The binder covers a mixed surface on a bacterial CoA-binding protein, where strands carrying nonpolar side chains meet loops and short helices, and charged groups lie around the edges. Read every effect on binding here as a prediction, since structures and outcomes alike are computed rather than measured.

Target sequence: MKPTIAIVGASTNRSKFGNRAVRAYARQGYDVYPIHPQAQTVEGLRAYPTIQDVPVAELDRVSFYVPPAVGLQVIGDVAKKQVREVWLNPGAESPELIAKGQALGLNMVVACSIVDIGEDPHRLDPR

Starting binder, a 65-residue minibinder: DDERYAYNLKRAYNLVRGNFLMYLRGDITEEQFRNTIRGMLKHARSVGITREDMERIVERVAREV

Backbone model:
Amino acid sequence: MKPTIAIVGASTNRSKFGNRAVRAYARQGYDVYPIHPQAQTVEGLRAYPTIQDVPVAELDRVSFYVPPAVGLQVIGDVAKKQVREVWLNPGAESPELIAKGQALGLNMVVACSIVDIGEDPHRLDPR
Amino acid sequence: DDERYAYNLKRAYNLVRGNFLMYLRGDITEEQFRNTIRGMLKHARSVGITREDMERIVERVAREV
């Protein structure tokens, strides 16, 4: 079974870390679910407006590339899925968001999800 | 089991090395780096990586960079 990830704050802008994450995880063999409020696709993959629209009940990872204020608004919906790890990347975390995720029973990881799988954000070609 | 431990050991190495390189390259601030140090250490412990494992990883990364 392929491992699964939803990327909250996926981007169509290839210089953004939310785009680099989509490409990195796809290259590493993940089933990737980009979350973007408007885009229909990200890097050729079907995108979803919200985490609730993702058509699987279980996710190995959910990775956040949105500001903490946005994360606070959506973390409750993440808790409605069965998620093994929730990654708050640099710039996406705050003490309030970490506390809220923990209170919801989520396994919160404050670190870069790209480097965790052995990818290097600098080597992901923006082209 | 041994495969899961080896997988998590590789992840711990990737996190230590990758976060340090991001800091050195200016991709993250010192405050962000300090926060991710705490996060990756907590995560590594939660998946069974020992203090001895982490010491070996840090020593290895220090030689590489």

The binder's first helix runs past the target's R61, E85, W87, D116 and H122, while its second lies along P90, E93, V109 and A111. Each mutant is built on the best design so far, called the template, and compared with it.

## Mutant 1: position 22

The edit is M to A at position 22, in the first helix, where methionine rests against the target's C112 and V115. The resulting binder is predicted to be far looser than the template. No reliable complex emerges. Alanine probably leaves a gap where the long nonpolar side chain meets the target.

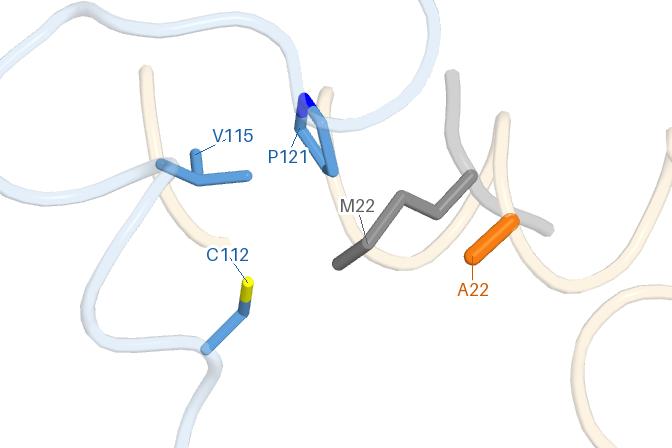
M to A at position 22 beside the target's C112, V115 and P121, with the old side chain gray, the new one orange and target residues blue. Only one of the repeated predictions is pictured each time, with dashes for its possible hydrogen bonds; some don't hold up in repeat predictions, and the text doesn't count them.

## Mutant 2: position 15

L to I at position 15 alters a first-helix leucine that lies against the target's W87 and D116. The computed verdict: probably a much worse binder. The mutant finds no dependable placement. Isoleucine matches leucine in size but branches next to the backbone, which may suit both the helix and this site less well.

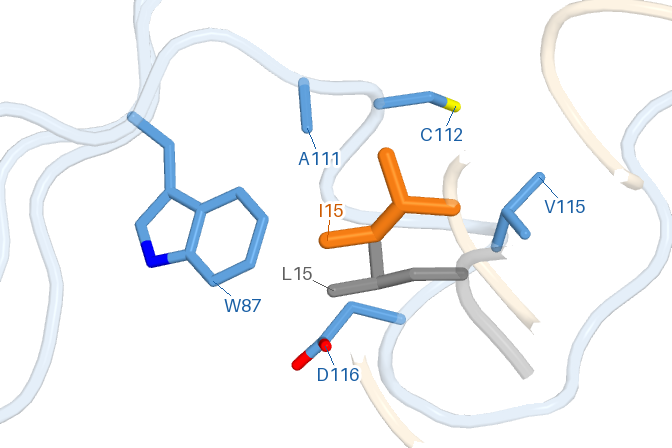
L to I at position 15, with the target's W87, V115 and D116.

## Mutant 3: position 35

N to R at position 35 replaces a second-helix asparagine that touches and hydrogen-bonds to the target's E93. In the model, this looks like a worse binder than the template. Arginine forms a salt bridge with E93, but the binder's Y7 loses its hydrogen bond to R61, and its R11 nestles less against D116. The new charge pair may not repay those losses.

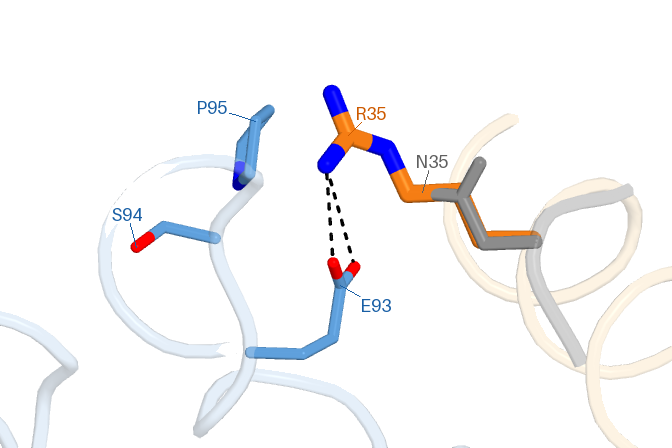
N to R at position 35, with the target's E93, S94 and P95.

## Mutant 4: position 7

Y to H at position 7 changes a first-helix tyrosine that hydrogen-bonds to the target's R61. The model says the edit greatly weakens the interface. It cannot place the binder with confidence. Histidine may be too short to reach R61, though that bond alone hardly explains so large an effect.

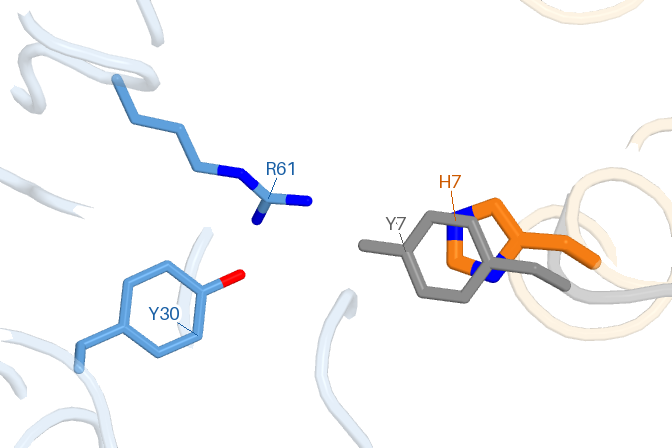
Y to H at position 7, with the target's Y30 and R61.

## Mutant 5: positions 11 and 14

The edits are R to Y at position 11 and N to L at position 14, both in the first helix. R11 forms salt bridges with the target's E85 and D116, close to the like-charged R61. N14 touches D116 and G118 and hydrogen-bonds to the D116 backbone.

Predicted binding falls far below the template's, with no credible complex. Removing a charge and a hydrogen-bonding amide plausibly leaves this acidic patch without partners, but the blame cannot be divided.

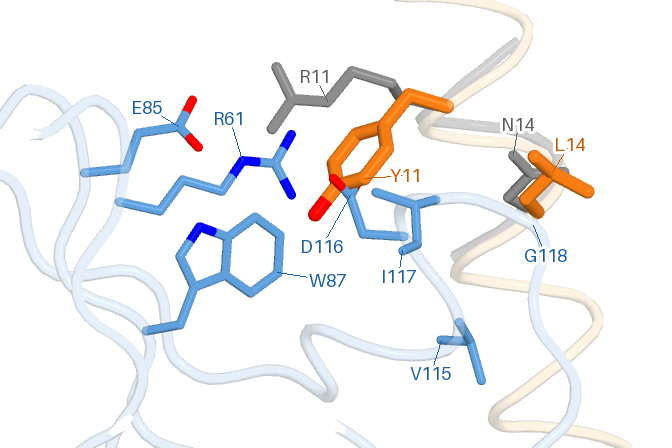
R to Y at position 11 and N to L at position 14, laid onto the template's pose, with the target's R61, E85 and D116.

## Mutant 6: position 43

H to W at position 43 replaces a second-helix histidine that leans on the target's V109. This binder is a stronger predicted hit and becomes the template. Tryptophan also rests on V109, perhaps covering it more fully. Elsewhere, the binder's D27 gains contact with the target's F17, while its N14 leaves G118.

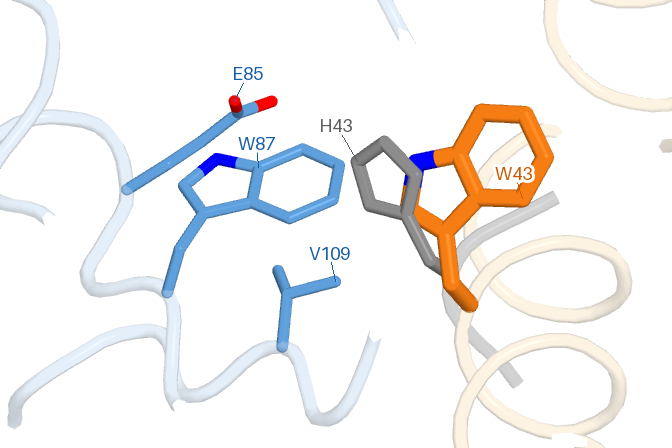
H to W at position 43, with the target's E85, W87 and V109.

## Mutant 7: position 15

Here the edit is L to V at position 15, the leucine against the target's W87 and D116. The result is expected to bind far more loosely than the template. Valine still touches D116 but misses W87, and the binder's N35 lies less snugly on E93. Like isoleucine, valine branches early, and it seems unable to reach the indole ring as leucine does.

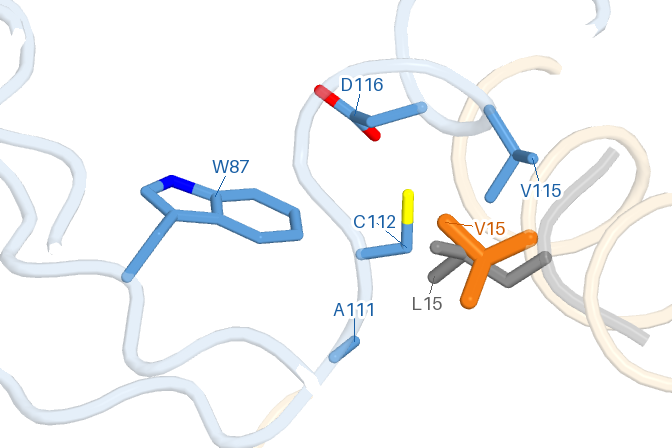
L to V at position 15, with the target's W87, A111 and D116.

## Mutant 8: position 11

R to K at position 11 exchanges the arginine that pairs with the target's E85 and D116. The prediction: probably a neutral change, so the template stays. Lysine, still near R61, keeps the E85 salt bridge, gives up D116 and settles against W87. Other contacts shift in both directions. Retaining a positive charge for E85 may be enough.

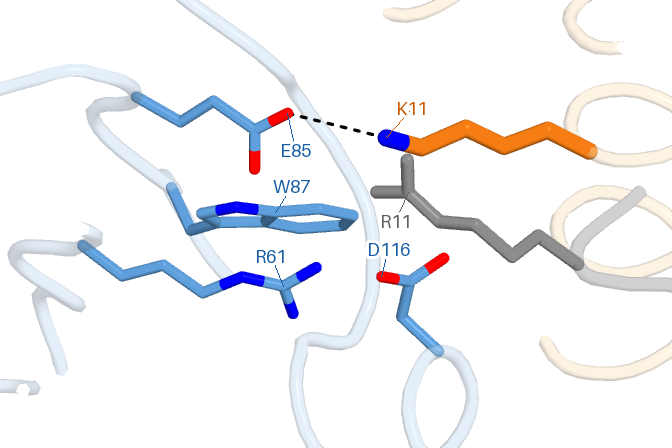
R to K at position 11, with the target's R61, E85, W87 and D116.

## Mutant 9: positions 14 and 42

N to R at position 14 comes with K to R at position 42, in the second helix. N14 touches the target's D116, while K42 only grazes Q102. The modelled mutant looks like a better binder, and both edits enter the template.

R14 forms a salt bridge with D116, and R42 lies against I98. The binder's R11, L15 and M22 gain contact with W87, A111 and F17 respectively, while its Q32 leaves P90 and its N35 draws away from E93. The new charge pair is a plausible contributor, but neither edit is tested alone.

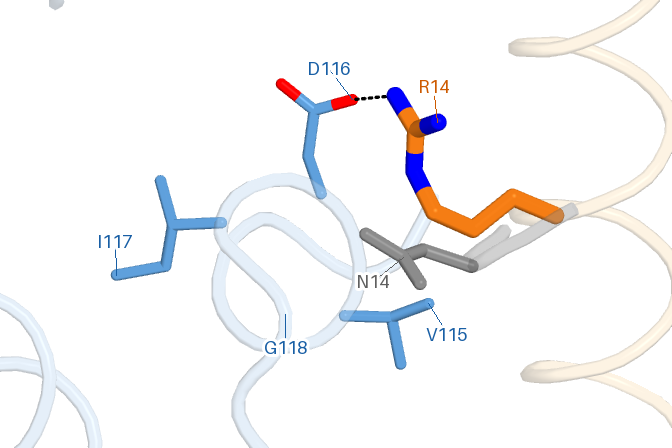
N to R at position 14, with the target's V115, D116 and G118.

## Mutant 10: positions 15 and 25

This mutant combines L to T at position 15 with R to F at position 25. L15 contacts the target's W87, A111 and D116. R25, at the end of the first helix, forms a salt bridge with D120 and rests against H122.

The model says the pair severely weakens the interface and offers no trustworthy complex. Threonine branches early, like valine, and phenylalanine cannot supply a charge for D120. Either could be responsible.

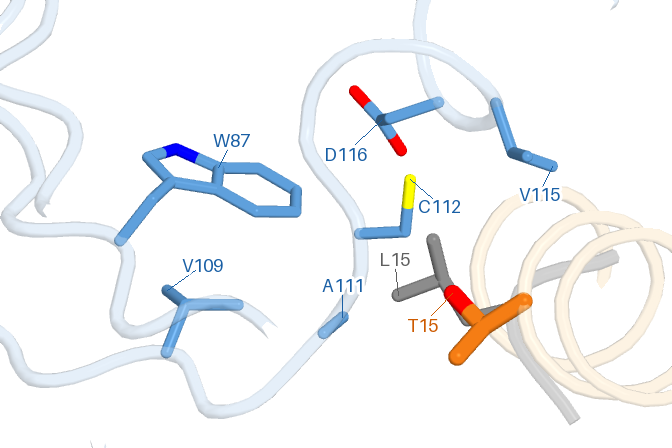
L to T at position 15, with the target's W87, A111 and D116.

## Mutant 11: positions 14 and 25

R to K at position 14 and R to W at position 25 replace the arginines paired with the target's D116 and D120, respectively. Computed binding underperforms the template by a wide margin. K14 touches D116 and hydrogen-bonds to its backbone, and W25 lies against D120 and H122. Both salt bridges are gone, however, which suggests that contact is a poor substitute for charge pairing here.

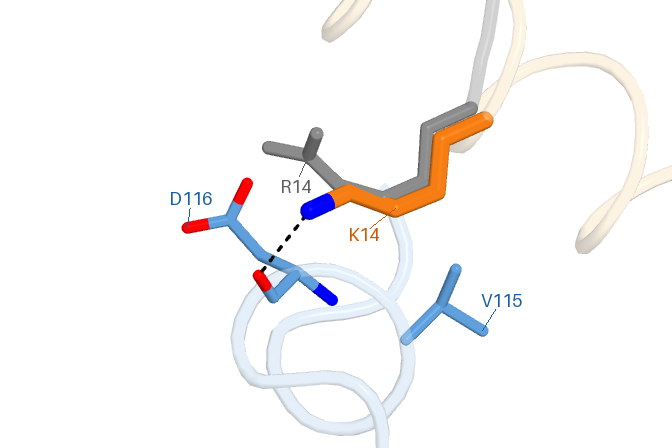
R to K at position 14, with the target's V115 and D116.

## Mutant 12: positions 15 and 35

L to M at position 15 accompanies N to E at position 35. L15 sits against the target's W87, A111 and D116, while N35 now just brushes E93. This binder is a far weaker predicted hit, with no convincing placement. Flexible methionine might fill the site less firmly, or glutamate might repel E93; the pair cannot tell us which.

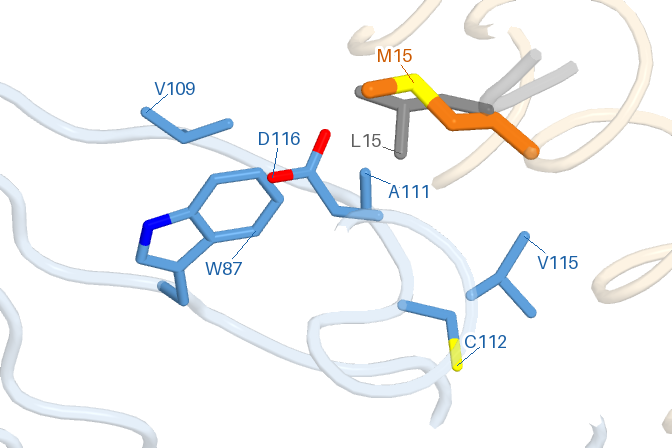
L to M at position 15, with the target's W87, A111 and D116.

## Mutant 13: position 15

The edit under evaluation is L to F at position 15, again beside the target's W87, A111 and D116. The mutant is predicted to bind about as tightly as the template, which keeps leucine. Phenylalanine preserves those contacts and reaches V109, while the binder's R38 meets P95. The site apparently has room for a larger nonpolar group that, like leucine, branches farther from the backbone.

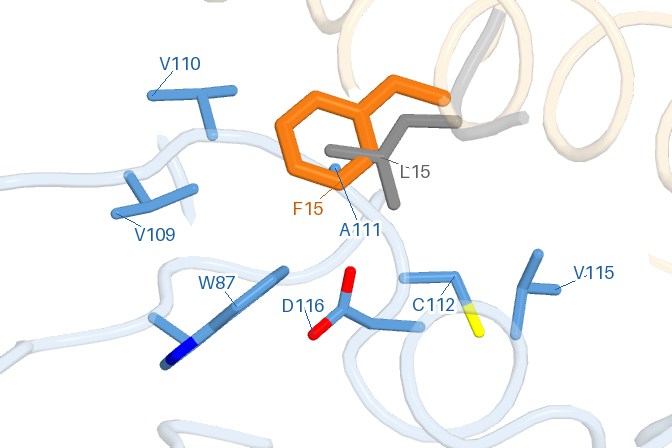
L to F at position 15, with the target's W87, V109, A111 and D116.

## Mutant 14: position 11

R to Q at position 11 replaces the arginine that pairs with the target's E85 and D116 and now also touches W87. The computed reading: probably a much worse binder. No reliable arrangement is found. Glutamine is polar and fairly long but uncharged. Since lysine is tolerated, positive charge is the likely requirement, despite the nearby R61.

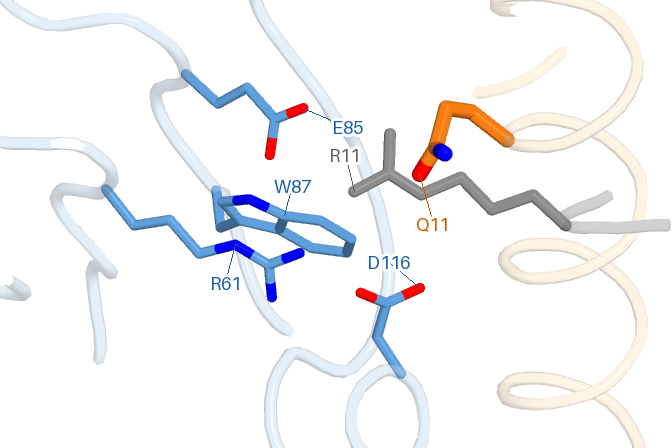
R to Q at position 11, with the target's R61, E85, W87 and D116.

## Mutant 15: position 35

N to G at position 35 removes a side chain that only skims the target's E93. In the model, this looks neither better nor worse than the template, so asparagine stays. Glycine is just as marginal to E93. The side chain seems to contribute little in this template.

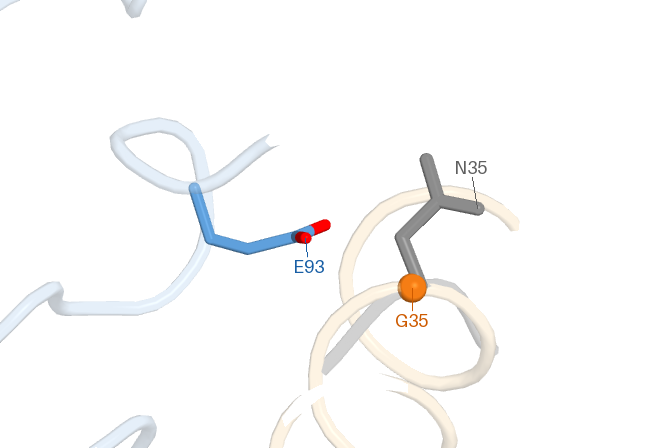
N to G at position 35, with the target's E93.

## Mutant 16: positions 15 and 40

L to V at position 15 is joined by M to F at position 40. L15 touches the target's W87, A111 and D116, and M40, in the second helix, also meets A111. The model says these edits sharply weaken the interface, leaving the binder's placement uncertain. Valine alone is very costly in mutant 7, so we learn little about phenylalanine at position 40.

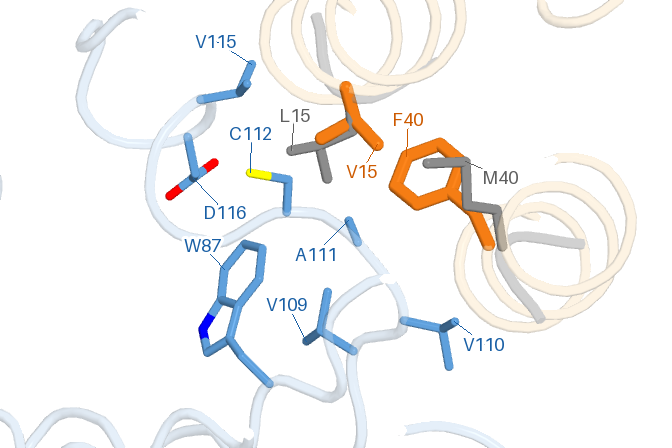
L to V at position 15 and M to F at position 40, with the target's W87, V110 and A111.

## Mutant 17: positions 25 and 32

The edits are R to M at position 25 and Q to V at position 32. R25 pairs with the target's D120 and leans on H122, while Q32, in the second helix, touches G91. Predicted binding underperforms the template.

M25 keeps the H122 contact, V32 meets P90 and G91, and the binder's M22 trades P121 for P90. Losing the D120 salt bridge is a likely cost, consistent with mutants 10 and 11, though position 25 is never edited alone.

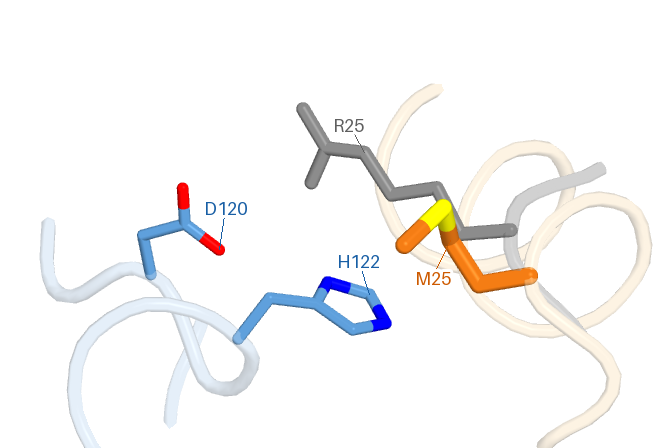
R to M at position 25, with the target's D120 and H122.

## Mutant 18: position 43

W to N at position 43 replaces the tryptophan resting on the target's V109. This binder is a stronger predicted hit and becomes the template.

Asparagine touches I98 and V110 and hydrogen-bonds to Q102 and the M108 backbone. The binder's L15, D27 and M40 gain contact with V115, H122 and V110 respectively, while its R42 leaves I98. Tryptophan may improve on histidine by covering V109, whereas the small amide seems to do better still by finding polar partners beside it.

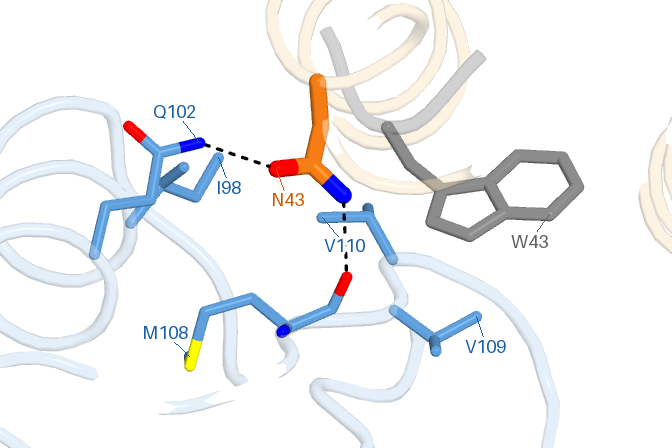
W to N at position 43, with the target's I98, Q102, M108 and V110.

## What the target asks of a binder

The best design is mutant 18, which carries N to R at position 14, K to R at position 42 and, by way of tryptophan, H to N at position 43. It is predicted to bind far better than the starting design, with a confidently modelled interface.

Final binder: DDERYAYNLKRAYRLVRGNFLMYLRGDITEEQFRNTIRGMLRNARSVGITREDMERIVERVAREV

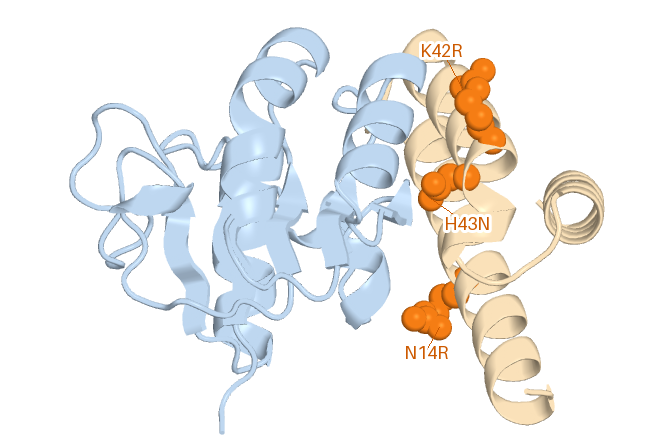
The final complex, with the target pale blue, the binder pale orange and the side chains that differ from the start as orange spheres.

The predictions favor a nonpolar center on the binder's first helix. Position 15 takes leucine or phenylalanine against the target's W87 and A111, and position 22 does far better with methionine than alanine beside C112.

Around that center, they favor positive charges facing the target's acids: arginine or lysine at position 11 for E85 and, on evidence from paired edits only, arginine at positions 14 and 25 for D116 and D120. On the second helix, they favor asparagine at position 43, bonding to Q102 and the M108 backbone. Position 35 appears to need no side chain in the later template.

The predictions argue against early-branching residues at position 15, alanine at 22, histidine in place of Y7, arginine at 35 and neutral replacements for the binder's salt-bridging arginines.